The target is a phage tail assembly protein from Cronobacter, possibly a single domain of it: MTQTNENTVTLVNPVKRGEQEISTITVIKPNAGTLRGVGLAALATCEVDALIKVLPRMTYPNLTEQEVIALELPDLMALAGKVVGFLSPTSEA

The starting design is a 66-residue minibinder: SPYAAVLAVLTPRQRRRFERRMREHPEILRRPEADAMLRVFEEQVRGVSDGELEMELNLFVRLMLQ

The site is mostly helical, taking in target residues L43 to L51 and L73 to P89. The binder meets it with M37, V40 and Q44 on its fourth helix, and M55, E56, L59, F60, R62 and L63 on its fifth. All structures and binding outcomes here come from computation, with nothing measured. Each variant is built on, and compared with, the best design so far, called the incumbent.

## Variant 1: E33L

With E33L, predicted affinity worsens. On the binder's fourth helix, E33 only grazes target L73, whereas leucine packs against target P74. The added nonpolar contact does not explain the decline.

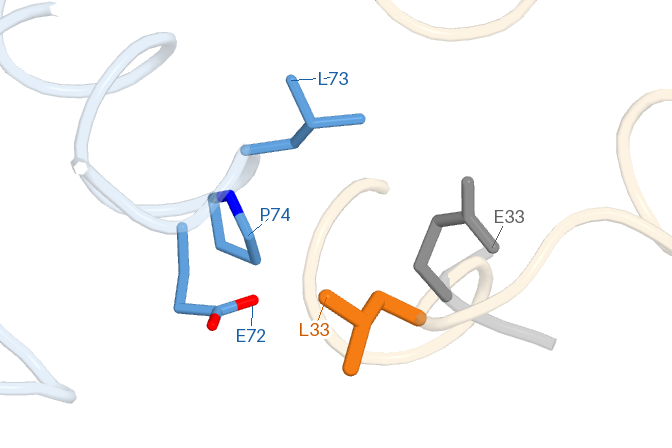
E33L beside target E72, L73 and P74, with the old side chain gray, the new one orange and target residues blue. Dashes in these pictures mark polar contacts in a single prediction; the description keeps to bonds found in a majority of the models.

## Variant 2: Q44R

Q44R is modelled as strongly destabilizing for binding. Binder Q44 hydrogen-bonds to the backbone of target A78, but with arginine no reliable complex emerges. The longer, charged side chain probably cannot fit so close to the target helix.

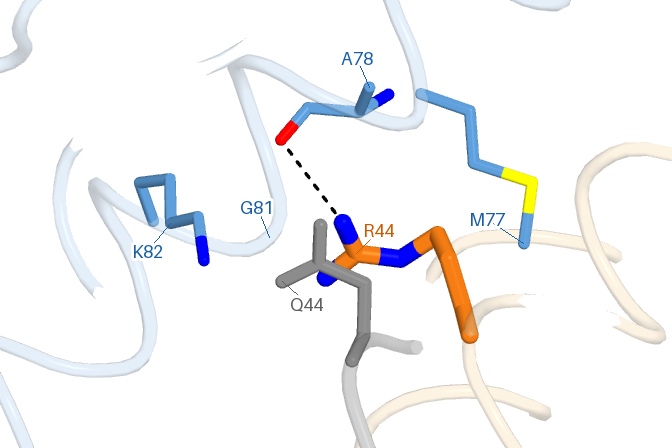
Q44R with target M77, A78, G81 and K82.

## Variant 3: L59F

In silico, L59F should lower affinity sharply. Binder L59 nestles against target C46, M77 and A80, while phenylalanine leaves the binding mode uncertain. A rigid ring may be the wrong shape for this hydrophobic patch.

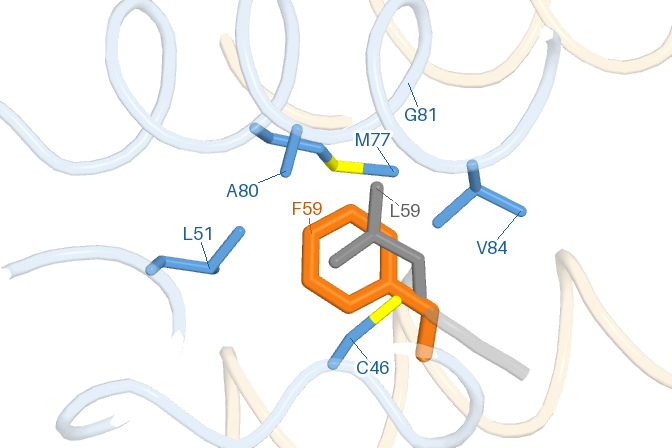
L59F among target C46, L51, M77, A80, G81 and V84.

## Variant 4: E52K + L63R

The computed verdict on E52K + L63R is greatly reduced binding. Binder E52 skims target S88 and P89, and binder L63 rests on target L73 and M77. The variant has no dependable placement. Putting a charge against that nonpolar surface is a plausible cause, though neither replacement is tested alone.

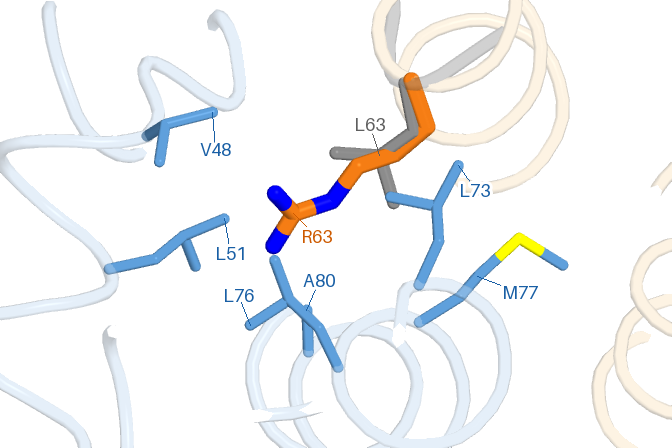
L63R, overlaid on the earlier design's pose, with target V48, L51, L73, L76, M77 and A80.

## Variant 5: E56W

As I read the prediction, E56W is a non-event for binding. Binder E56 lies against target G81, and tryptophan reaches target M77 as well. Binder E33 gains packing on target L73 and binder Q44 a hydrogen bond to target K82, but binder M55 leaves target S88. There seems to be room for bulk here, without net reward.

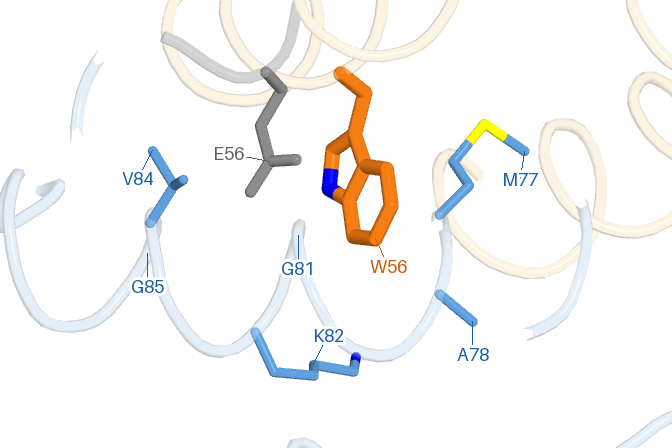
E56W with target M77, A78, G81, K82, V84 and G85.

## Variant 6: R62Y

When R62Y enters the incumbent, predicted binding declines. Binder R62 hydrogen-bonds to the backbone of target T45. Tyrosine instead bonds to the backbone of target V48 and packs along C46, E47 and V48. The original bond, or a positive charge near target E47, may be worth more than the wider contact.

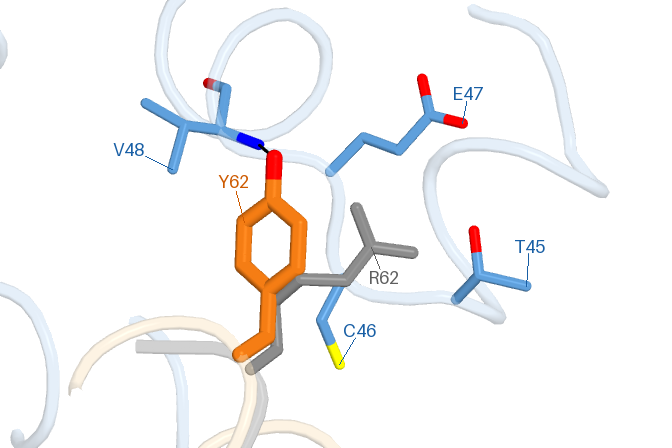
R62Y beside target T45, C46, E47 and V48.

## Variant 7: N58T

With N58T, predicted affinity improves greatly. On the binder's fifth helix, N58 hardly reaches target C46, whereas threonine packs against both T45 and C46. Binder E33 also settles onto target L73. Threonine's branched, methyl-bearing side chain probably fits this surface more snugly than an amide does. N58T is carried forward.

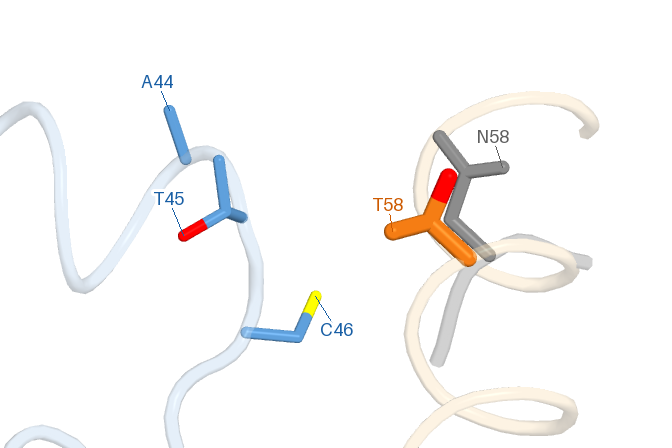
N58T with target A44, T45 and C46.

## Variant 8: Q44A + E52D

Q44A + E52D is computed to be strongly destabilizing for binding. Alanine gives up binder Q44's backbone bond to target A78 and its packing on target G81. Binder D52 turns a faint contact with target S88 into a hydrogen bond, while binder M55 and E56 lose their packing on target A44 and G81, respectively. Losing the anchor at binder position 44 may be the main cost, but the effects are not separated.

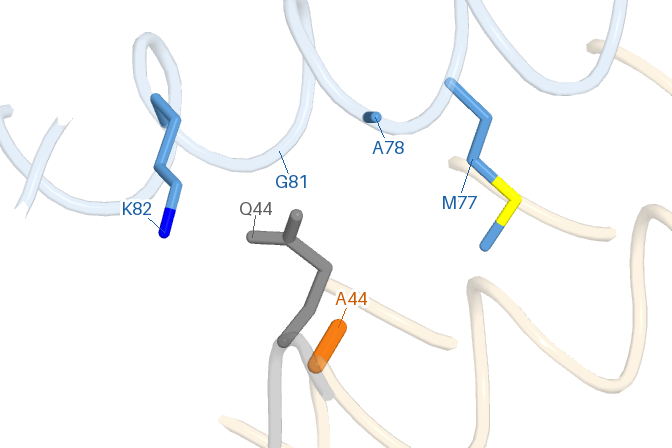
Q44A with target M77, A78, G81 and K82.

## Variant 9: E56Q

In silico, E56Q should raise affinity. Glutamine keeps binder E56's packing on target G81 and V84 and adds a hydrogen bond to the G81 backbone, although binder F41 loses contact with target M77. An amide can donate to a backbone carbonyl, as a charged carboxylate cannot, which likely explains the gain. E56Q joins N58T in the incumbent.

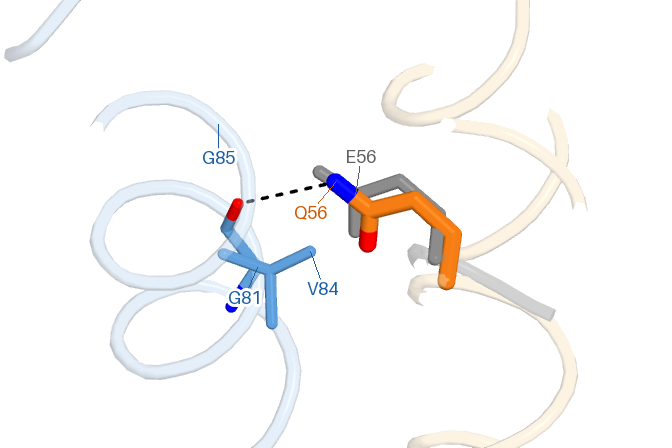
E56Q beside target G81, V84 and G85.

## Variant 10: V40I + L59F

The modelled verdict on V40I + L59F is much weaker binding. Binder I40 retains valine's contacts with target P74, M77 and A78. Binder F59 keeps target C46 and V84, but trades M77 and A80 for L51, and binder M55 comes off target A44. Given its earlier result alone, phenylalanine is the likelier culprit.

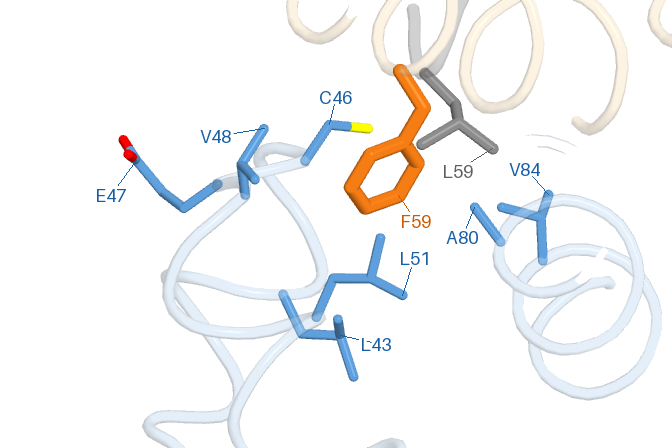
L59F with target L43, C46, E47, V48, L51, A80 and V84.

## Variant 11: M37K

I read M37K as a large predicted loss for binding. Binder M37 spreads over target L73, P74 and M77, and with lysine no trustworthy complex forms. Lysine is similarly long and flexible, so the likely problem is its charge on a nonpolar patch.

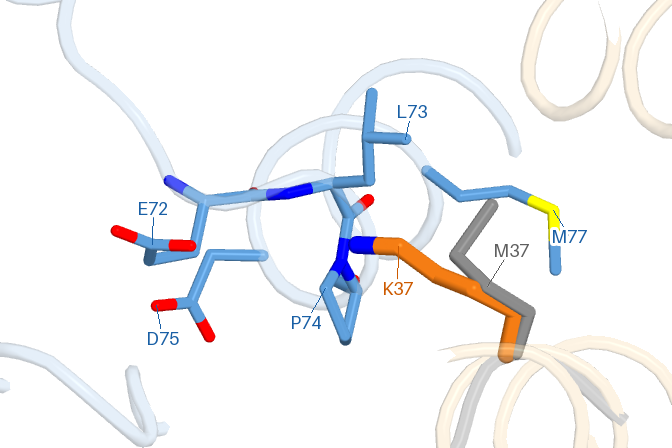
M37K, overlaid on the earlier design's pose, with target E72, L73, P74, D75 and M77.

## Variant 12: R31E + Q56V

When R31E + Q56V is introduced, computed binding declines. In a binder loop, R31 brushes target L73, while glutamate makes no lasting contact. Binder V56 loses the bond to target G81 and only skims target M77 and V84.

Elsewhere, binder Q44 gains a backbone bond to target M77 but stops packing on G81, binder F41 regains target M77, and binder E33 approaches the like-charged target E72. Both the lost bond and the repulsion could contribute, so blame remains unassigned.

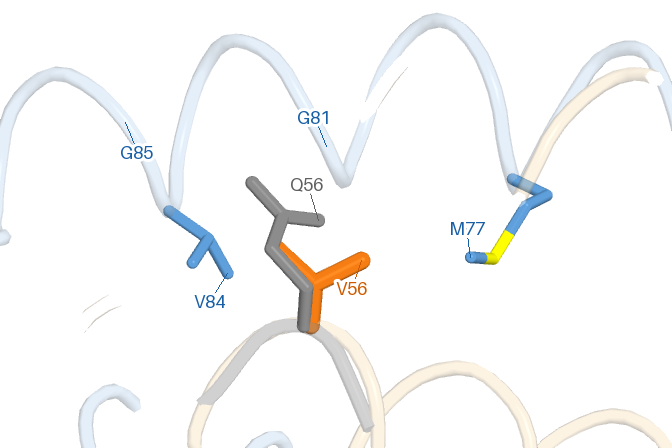
Q56V with target M77, G81, V84 and G85.

## Variant 13: Q44N + V61I

With Q44N + V61I, predicted affinity improves. The shorter amide at binder position 44 bonds to the backbone of target M77 instead of A78, and no longer packs on G81. Binder residue 61 makes no consistent target contact as either valine or isoleucine.

Binder R62 exchanges packing on target C46 for a bond to its backbone, and binder Q66 loses its packing on target V48. The shifted bonds may help, but so might an indirect effect of I61. Both replacements are carried forward, sharing the credit.

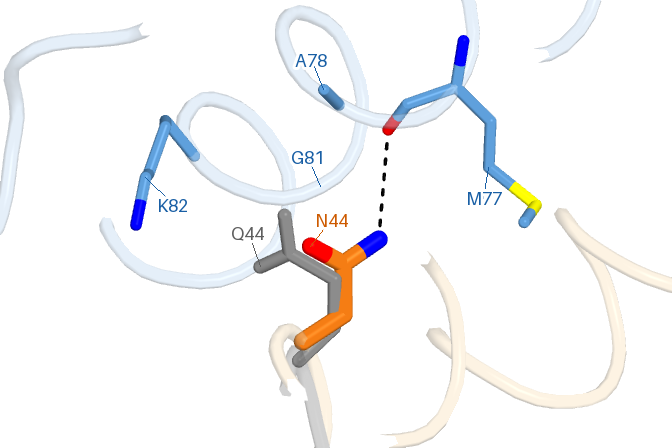
Q44N with target M77, A78, G81 and K82.

## Variant 14: T58I

T58I is modelled as neutral for binding. Binder I58 packs on target T45 and C46 just as threonine does. Both branch at the beta carbon, suggesting that shape matters more here than the hydroxyl. The incumbent keeps T58.

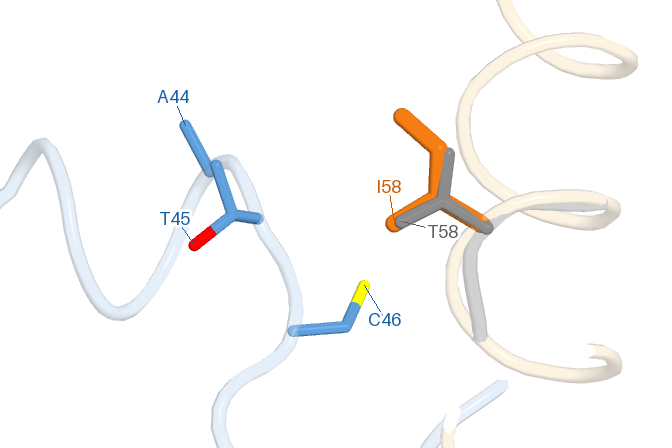
T58I beside target A44, T45 and C46.

## Variant 15: L59Q

In silico, L59Q should lower affinity drastically. Where binder L59 fits against target C46, M77 and A80, glutamine yields no convincing bound arrangement. Taken with phenylalanine, this suggests that the site needs both leucine's nonpolar character and its shape.

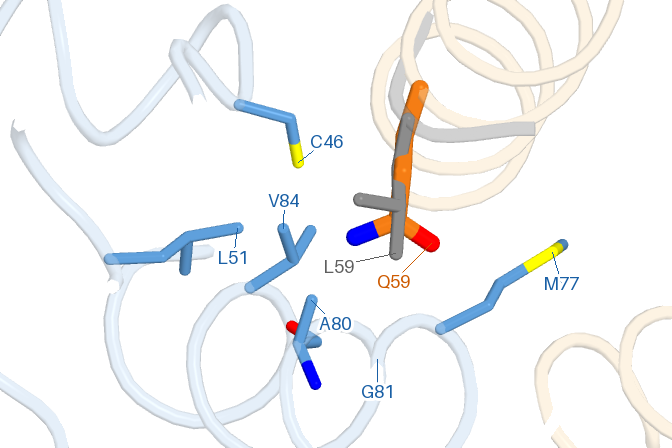
L59Q among target C46, L51, M77, A80, G81 and V84.

## Variant 16: V40M

The predicted verdict on V40M is reduced binding. Binder V40 sits firmly on target P74, M77 and A78, which methionine only grazes. A compact, branched side chain appears to fill this spot better than a long, flexible one.

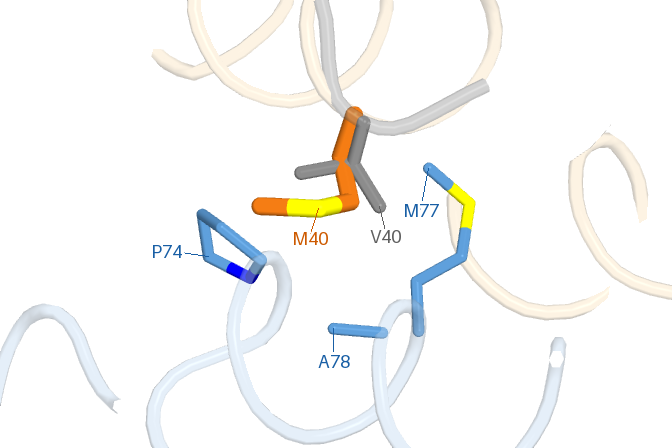
V40M with target P74, M77 and A78.

## Variant 17: Q66I

I take Q66I to leave predicted binding essentially unchanged. At the binder's C-terminus, Q66 lightly touches target V48 and L73, and isoleucine just brushes L73. The position seems too peripheral for this replacement to matter, and Q66 stays.

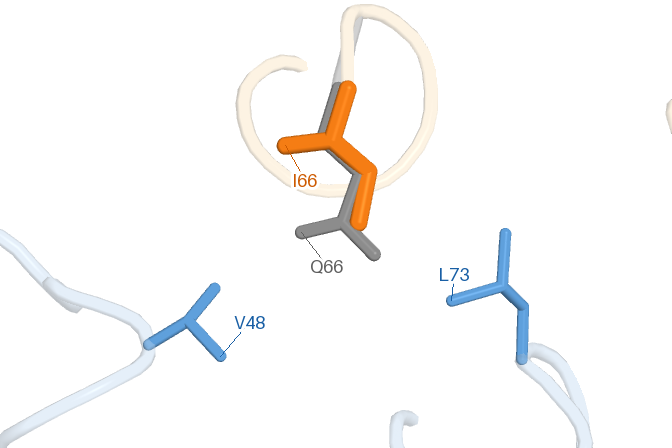
Q66I beside target V48 and L73.

## What the target wants

The best design, variant 13, carries Q44N + E56Q + N58T + V61I: SPYAAVLAVLTPRQRRRFERRMREHPEILRRPEADAMLRVFEENVRGVSDGELEMQLTLFIRLMLQ

It is predicted to bind far better than the start, with a confidently modelled interface.

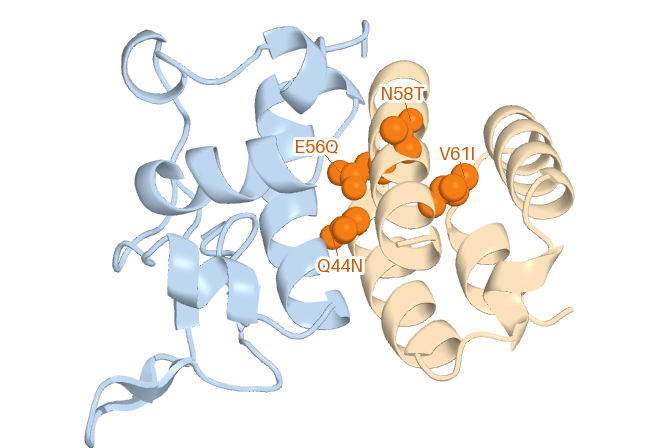
The whole final complex, with the target pale blue, the binder pale orange and side chains that differ from the start as orange spheres.

The predictions favor a hydrophobic core around target M77, supplied by binder M37, V40, L59, F60 and L63. Leucine suits binder position 59, and compact valine suits position 40. Binder M55 extends the packing to target A44, V84 and S88, although M55 and F60 are never varied. At binder position 58, a beta-branched side chain, threonine or isoleucine, fits against target T45 and C46.

Around that core, the predictions favor side chains that hydrogen-bond to the target's backbone: binder N44 to target M77, binder Q56 to target G81, and binder R62 to target T45 and C46.

On the binder, they argue against charge at position 37 and probably 63, phenylalanine or glutamine at 59, methionine at 40, arginine and probably alanine at 44, tyrosine at 62 and leucine at 33. Extra contact alone is a poor guide to predicted binding. This target appears to reward a close nonpolar fit, bordered by well-placed hydrogen-bond donors.